Fitting a minibinder to a Fido domain-containing protein

This site asks a binder to cover greasy patches while satisfying the acidic and basic side chains and exposed backbone groups that lie among them. The target is a Fido domain-containing protein, and the binder is a helical miniprotein of 65 residues. All structures and binding outcomes here are computed, not measured.

Target sequence: MYYLSLNDAIRIHDEMVSSYGGTLGIRDEKLLESAVFRCQASFGGEDLYRDIFEKAAAIFHGIIFDHPFIDGNKRAAVACAIEFLERNAQVFIASNDEVVAFPLWVERNRPEIEEIARWFKRRCRRLTKRRKSEEDSKSD

Starting binder sequence: MDEFGEAFAELFDKLSEKYEGKELKEKIKKEFKKILKEKFPEFYKKYGKNSKNFRILYLLLKLEN

Modelled complex:
């Protein structure tokens, strides 16, 4: 399992803002830290976010709703979630229109984490073929 | 799916017949950079030289800050 660092999230965000315009800067560093590391949270010795898609959704949700950056929170949320997934043997494939529409829909409708996770999962393809024993596993 | 997404999906499907894992990822990155230069030259010129992930930049092109 390959997680983003705080510096990874900042670099991803800064590339987006530098490319498309906007104000650089972190509005709330504690909220940024929380959003990036939320996916590693556990309770009773078990992960709260049990697969990579729920973990990606947790990162996305935290950045979208807690607004840790001054600008570019939607772009950062999408880009960080995709980078996390692509570090974990996935390739994200979608249209520009889908990627534009989804963060707006999430802000408006406040879906559950599981629904956000399914949205990312449907748009990911694996880099590796599953072995038969791995395909029979309940969890990733 | 837009023209960019279709080009990437077609490349992934083609290369995944021959490669997997890290090798597939490296082949996709290399080959898609050539496609980007050829089919999306203005995007490549503006963003592609300095970006680690032009594909993600393109996907976010119309998204608001």

Each trial makes one or more substitutions in the parent sequence, the best binder design up to that point, and is compared with it.

1. Set L59I against the parent sequence: which is predicted to bind more strongly? The parent is. In the binder's fourth helix, L59 rests against target F92 and V99, and its backbone hydrogen-bonds to target N96. I59 keeps no steady contact, and the backbone bonds from binder L57 and Y58 to target Y20 and N96 also go, as does binder M1's contact with target A94. Isoleucine is just as greasy as leucine, so the likely problem is its shape, which branches right beside the backbone. L59 stays.

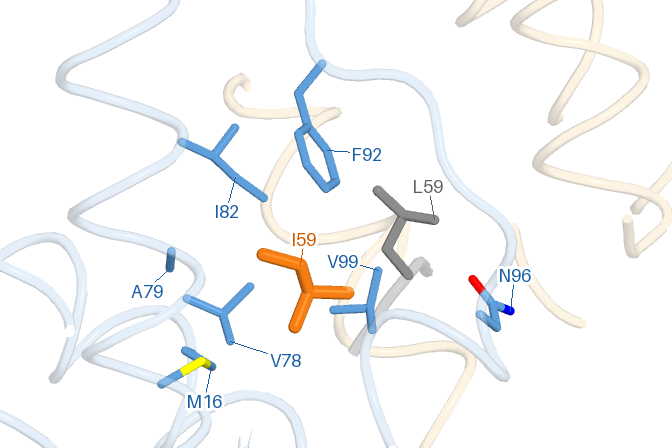
L59I near target F92, N96 and V99, with the old side chain in gray, the new one in orange and target residues in blue. Only one of the repeated predictions is pictured each time, with dashes for its possible hydrogen bonds; some don't hold up in repeat predictions, and the text doesn't count them.

2. Is L59M a good or a bad idea for binding? Neither, really, as predicted binding holds steady. M59 keeps the contact with target F92 and the backbone bond to N96, though it gives up V99. A flexible, unbranched side chain seems to fit where isoleucine does not. With nothing gained, the parent keeps leucine.

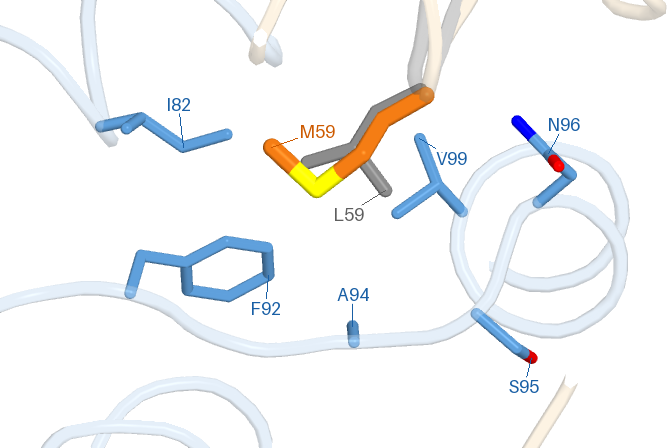
L59M beside target I82, F92, N96 and V99.

3. Does G5S make the modelled complex less stable? No, it becomes more stable. G5, in the binder's first helix, only grazes target I93 and A94, whereas S5 hydrogen-bonds to the backbone of A94. Binder M1 and D2 lose their contacts with target A94 and S95, respectively. A small hydroxyl group suits exposed backbone, and replacing glycine may also steady the helix. G5S is carried forward.

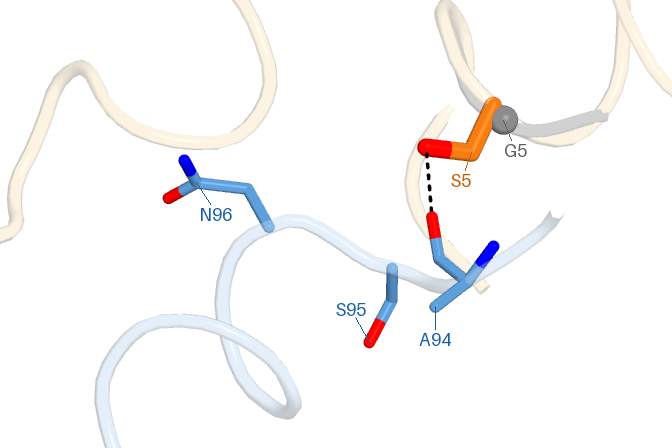
G5S next to target A94, S95 and N96.

4. Is A9R+Y58K+E64D predicted to be the better binder? No, it is predicted to be far worse, and the model cannot place it reliably on the target. In the parent, A9 of the first helix touches target I93, the backbone of Y58 bonds to target N96, and E64 in the tail brushes target K74 and R75. A long, positive side chain could be awkward near target I93 and R125, but the three substitutions cannot be judged separately. None is kept.

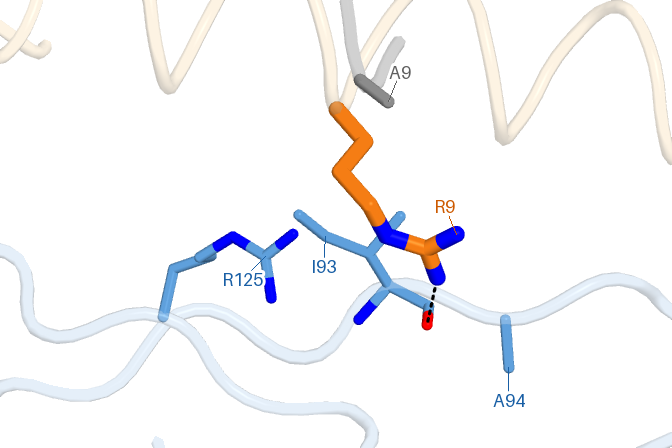
A9R with target I93, A94 and R125.

5. Which ranks higher for predicted binding, F8Y+L60V+L63I or the parent? The variant does. In the first helix, Y8 meets target V91 and I93 just as F8 did. In the fourth, V60 keeps target R75 and V78 and adds M16, but loses a backbone bond to R75. In the tail, I63 trades target P103 for V78 and V99 while holding K74, R75 and V100. Elsewhere, binder L57 shifts from target Y20 to S19, and binder S16 loses a backbone bond to target K129. The branched side chains may fit this hydrophobic patch more snugly, although no substitution can take the credit alone. All three are carried forward.

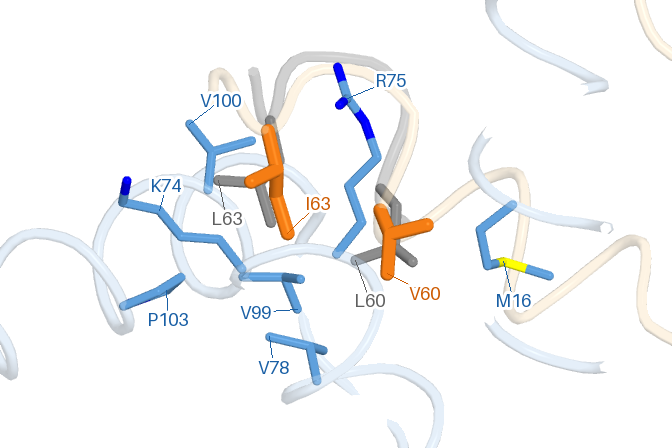
L63I and L60V among target M16, K74, R75, V78, V99 and V100.

6. How about E20D+L24S+K62P, a good idea or a bad one? A bad one: predicted binding drops sharply, and no dependable binding arrangement emerges. The parent's loop residue E20 hydrogen-bonds to the backbone of target K129, L24 in the second helix leans on target L127, and K62 skims target N96 and V100. Aspartate shortens the reach, serine removes hydrophobic surface and proline restricts the backbone. Any of these could be responsible, and the parent stands.

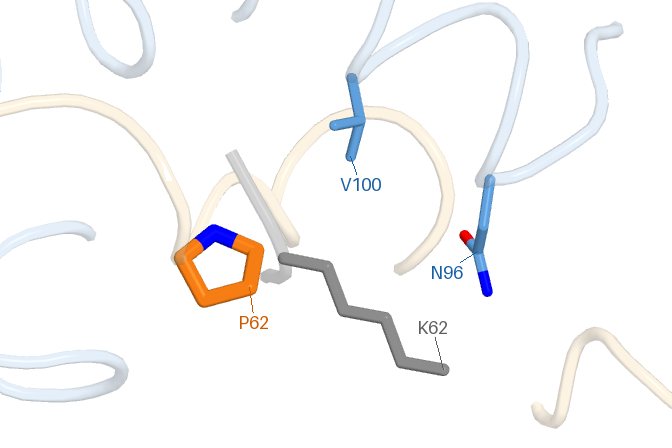
K62P near target N96 and V100.

7. Does K25Q loosen the predicted association? No, stability is about the same. Like lysine, glutamine at this position in the second helix hydrogen-bonds to the backbone of target E86 and lies against L127. This suggests that a long side chain with a hydrogen-bond donor is enough, and that the charge matters little. K25 is retained.

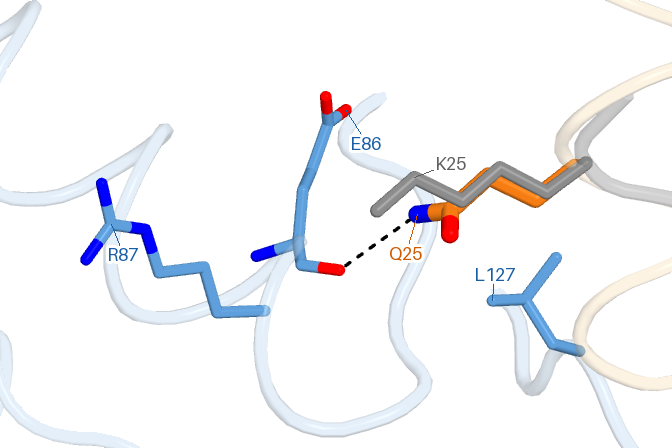
K25Q with target E86, R87 and L127.

8. Should we expect A9G+I56K to bind better? No, it is predicted to bind worse. G9 loses alanine's contact with target I93 and makes a backbone bond to R125. In the fourth helix, I56 sits against target A79 and I82. K56 keeps I82, loses A79, reaches M16 and E83, and forms salt bridges with E83 and E86. Those new bonds may not repay the cost of partly burying a charge, or glycine may weaken the first helix. Both substitutions are dropped.

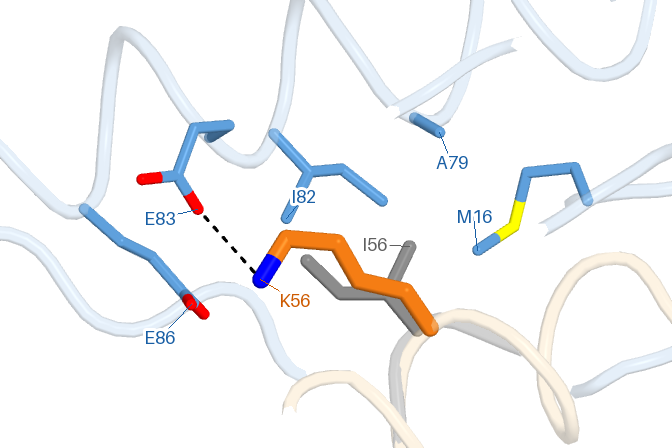
I56K among target M16, A79, I82, E83 and E86.

9. Between M1V+E20D+S51L and the parent, which appears to bind more strongly in the model? The parent, by a wide margin. The N-terminal M1 lies against target I93 and S95, while V1 makes no lasting contact. D20 loses glutamate's bond to the backbone of target K129, and L51 loses the loop serine's bond to target E15. Binder K25 also lets go of target E86, although binder Y47 gains a bond to the backbone of target S19. With losses in several places, this trial cannot say which matters most. The parent is unchanged.

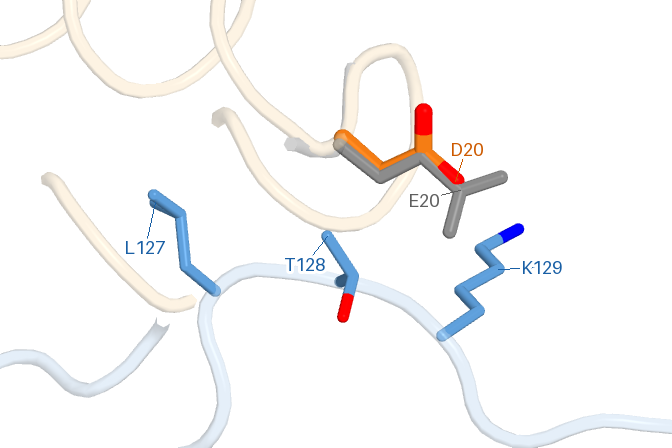
E20D beside target L127, T128 and K129.

10. Good idea or bad idea, F12I+S51K+R55N? Bad idea, with far weaker predicted binding and no trustworthy placement on the target. The parent's F12, in the first helix, covers target V91, I93 and R125, and S51 bonds to target E15. R55, in the fourth helix, forms a salt bridge with target E86 and bonds to the backbone of F92. Isoleucine lacks the broad ring, and asparagine lacks arginine's reach and charge. These are plausible costs, but they are not tested separately, and nothing is kept.

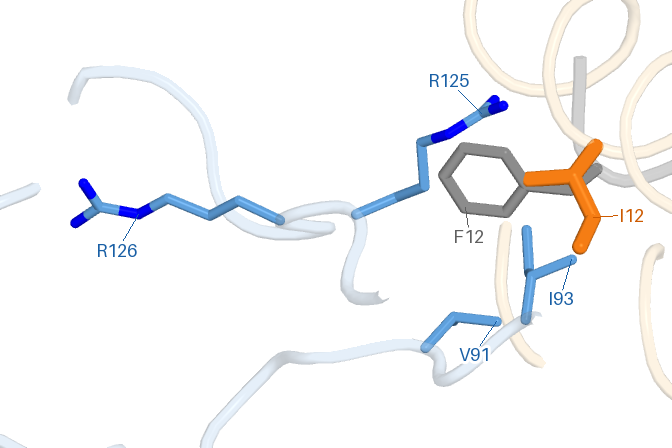
F12I with target V91, I93, R125 and R126.

11. Does M1V on its own destabilize the modelled complex? Yes, greatly. Valine again fails to hold methionine's contacts with target I93 and S95, while binder N65, at the other end of the chain, gains a hydrogen bond to target D71. Methionine's length probably matters, though the contacts do not fully explain so large a drop. This substitution could by itself account for trial 9, which therefore says little about E20D or S51L. M1 stays.

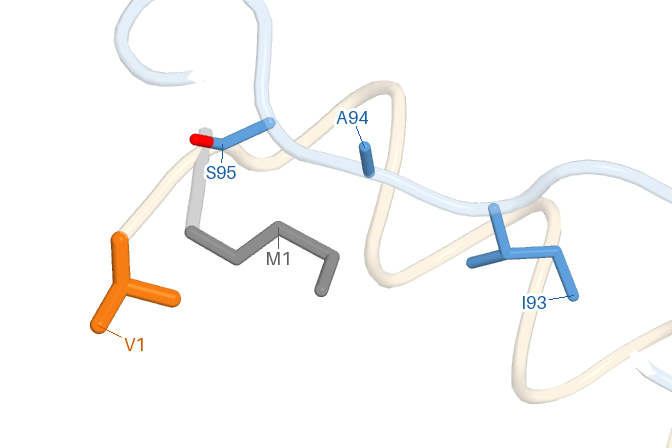
M1V near target I93, A94 and S95.

12. Is E20I+G21M predicted to improve on the parent? No, it comes out far worse, and its position on the target is uncertain. In the parent, this binder loop grips the target's main chain, with E20 bonding to K129 and G21 pairing backbone to backbone with L127. Isoleucine has no polar tip, and methionine may not adopt the turn that glycine allows. Either could upset the loop, and neither is adopted.

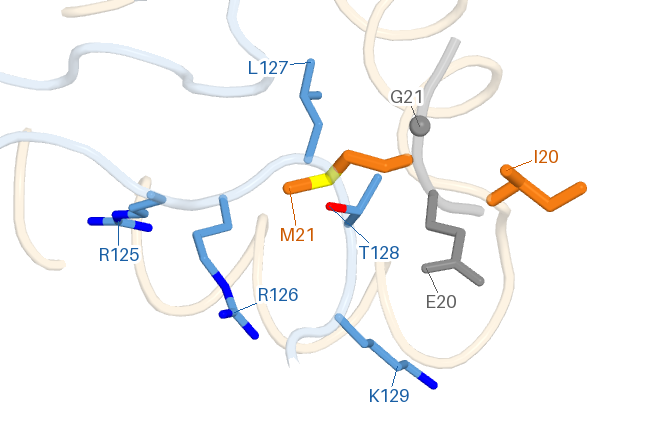
E20I+G21M, overlaid on the parent's pose, with target R125, R126, L127, T128 and K129.

13. Rank N53R against the parent: which has the stronger predicted binding? The variant appears stronger. N53, in the loop before the fourth helix, hydrogen-bonds to target E15. R53 forms salt bridges with both E15 and E83, lies along I12 and E15, and bonds to E15 through its backbone. Binder N65 also gains a bond to target Y20. Arginine's reach and charge suit this acidic pair, apparently enough to outweigh the nearby positive charge of target R87. N53R is carried forward.

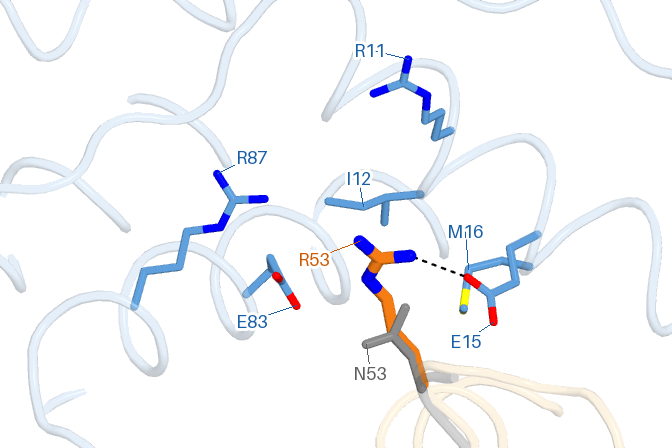
N53R among target I12, E15, E83 and R87.

14. And I28L+K62G, good or bad for binding? Good, as predicted affinity rises. I28 in the second helix has no steady target contact, but L28 reaches target V91. K62 only brushes target N96 and V100, and G62 brushes V100 alone. Binder M1, Y47 and I56 gain contacts with target A94, Y20 and M16, respectively, while binder K52 and R53 lose backbone bonds to target E15 and binder L57 leaves target S19. Leucine may extend the hydrophobic cover and glycine may let the tail settle, but their shares are unknown. Both are carried forward.

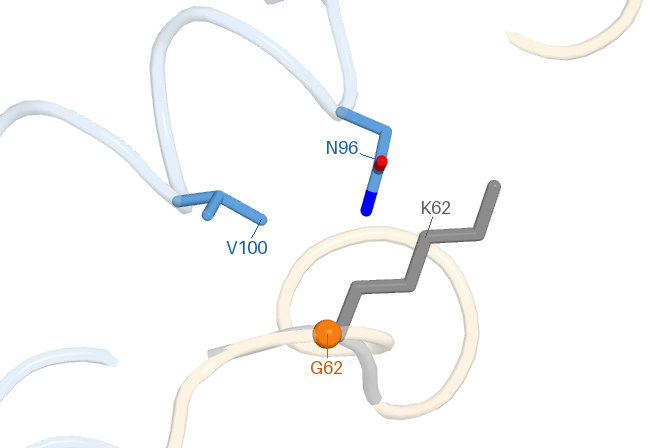
K62G beside target N96 and V100.

15. Does G21D+R55L+I63F make the computed association less stable? Yes, much less. D21 preserves the backbone pairing with target L127, but L55 loses arginine's bonds to target E86 and F92 and finds no steady replacement. F63 trades target V99 for P103 and loses the backbone bond to R75. Binder V60 and N65 also lose hold of target V78 and G72. The missing arginine is a reasonable suspect, as is crowding by the larger ring, though neither is isolated. The parent is kept.

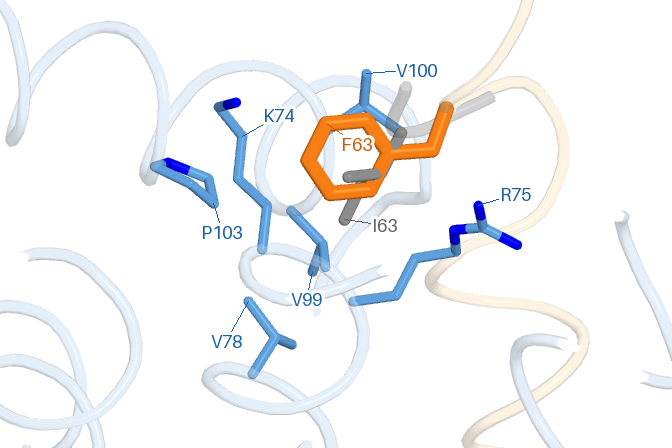
I63F among target K74, R75, V99, V100 and P103.

16. Is D13E+R53N+L59T the better binder by prediction? No, it is far worse, and the model finds no convincing way to seat it. The parent's D13, in the first helix, forms a salt bridge with target R125, which a longer glutamate might not reproduce. R53N undoes the gain of trial 13, removing the arginine that pairs with target E15 and E83. L59T puts a small, polar side chain, branched like isoleucine, where leucine meets target F92 and V99. Several costs may add up, and none of the three is kept.

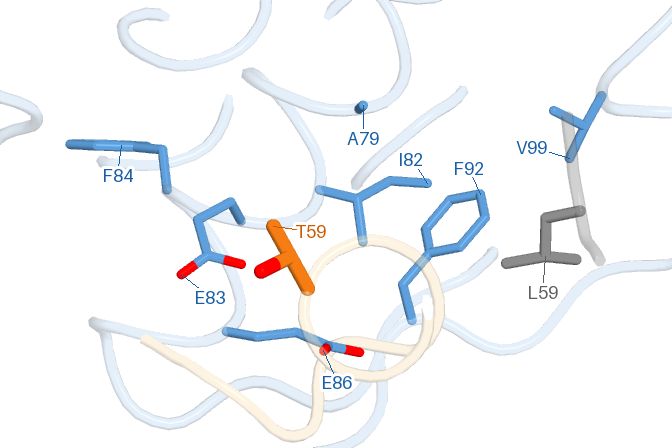
L59T, overlaid on the parent's pose, with target A79, I82, F92 and V99.

The best design overall comes from trial 14 and carries G5S+F8Y+I28L+N53R+L60V+K62G+L63I. It is predicted to bind far better than the starting design, and its interface is modelled with confidence.

Final binder sequence: MDEFSEAYAELFDKLSEKYEGKELKEKLKKEFKKILKEKFPEFYKKYGKNSKRFRILYLVLGIEN

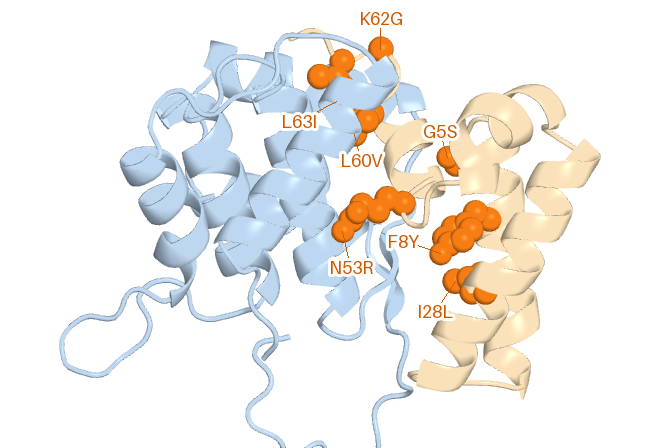
The whole final complex, with the target in pale blue, the binder in pale orange and the side chains that differ from the start as orange spheres.

What does this target want from a binder? The predictions favor hydrophobic cover in two main areas. Binder Y8, A9, F12 and L28 cover the patch around target V91 and I93, with a long methionine at position 1 alongside. Binder I56, L57, L59, V60 and I63 supply aliphatic side chains for the surface formed by target M16, Y20, V78, A79, I82, F92, V99 and V100. Position 59 does best with leucine or methionine.

Around these patches, the predictions favor polar groups of the right length. The clearest cases are binder S5 for the backbone of target A94 and binder R53 for target E15 and E83, while position 25 accepts lysine or glutamine. The best design also keeps binder R55 on target E86, D13 on target R125, and E20 and G21 on the backbone of target K129 and L127, although these are never tested singly.

The predictions argue most directly against valine at binder position 1 and isoleucine at 59. With less certainty, since the evidence comes from combined substitutions, they also disfavor a charge at 56, losing the arginine at 55 and making the loop at 20 and 21 hydrophobic.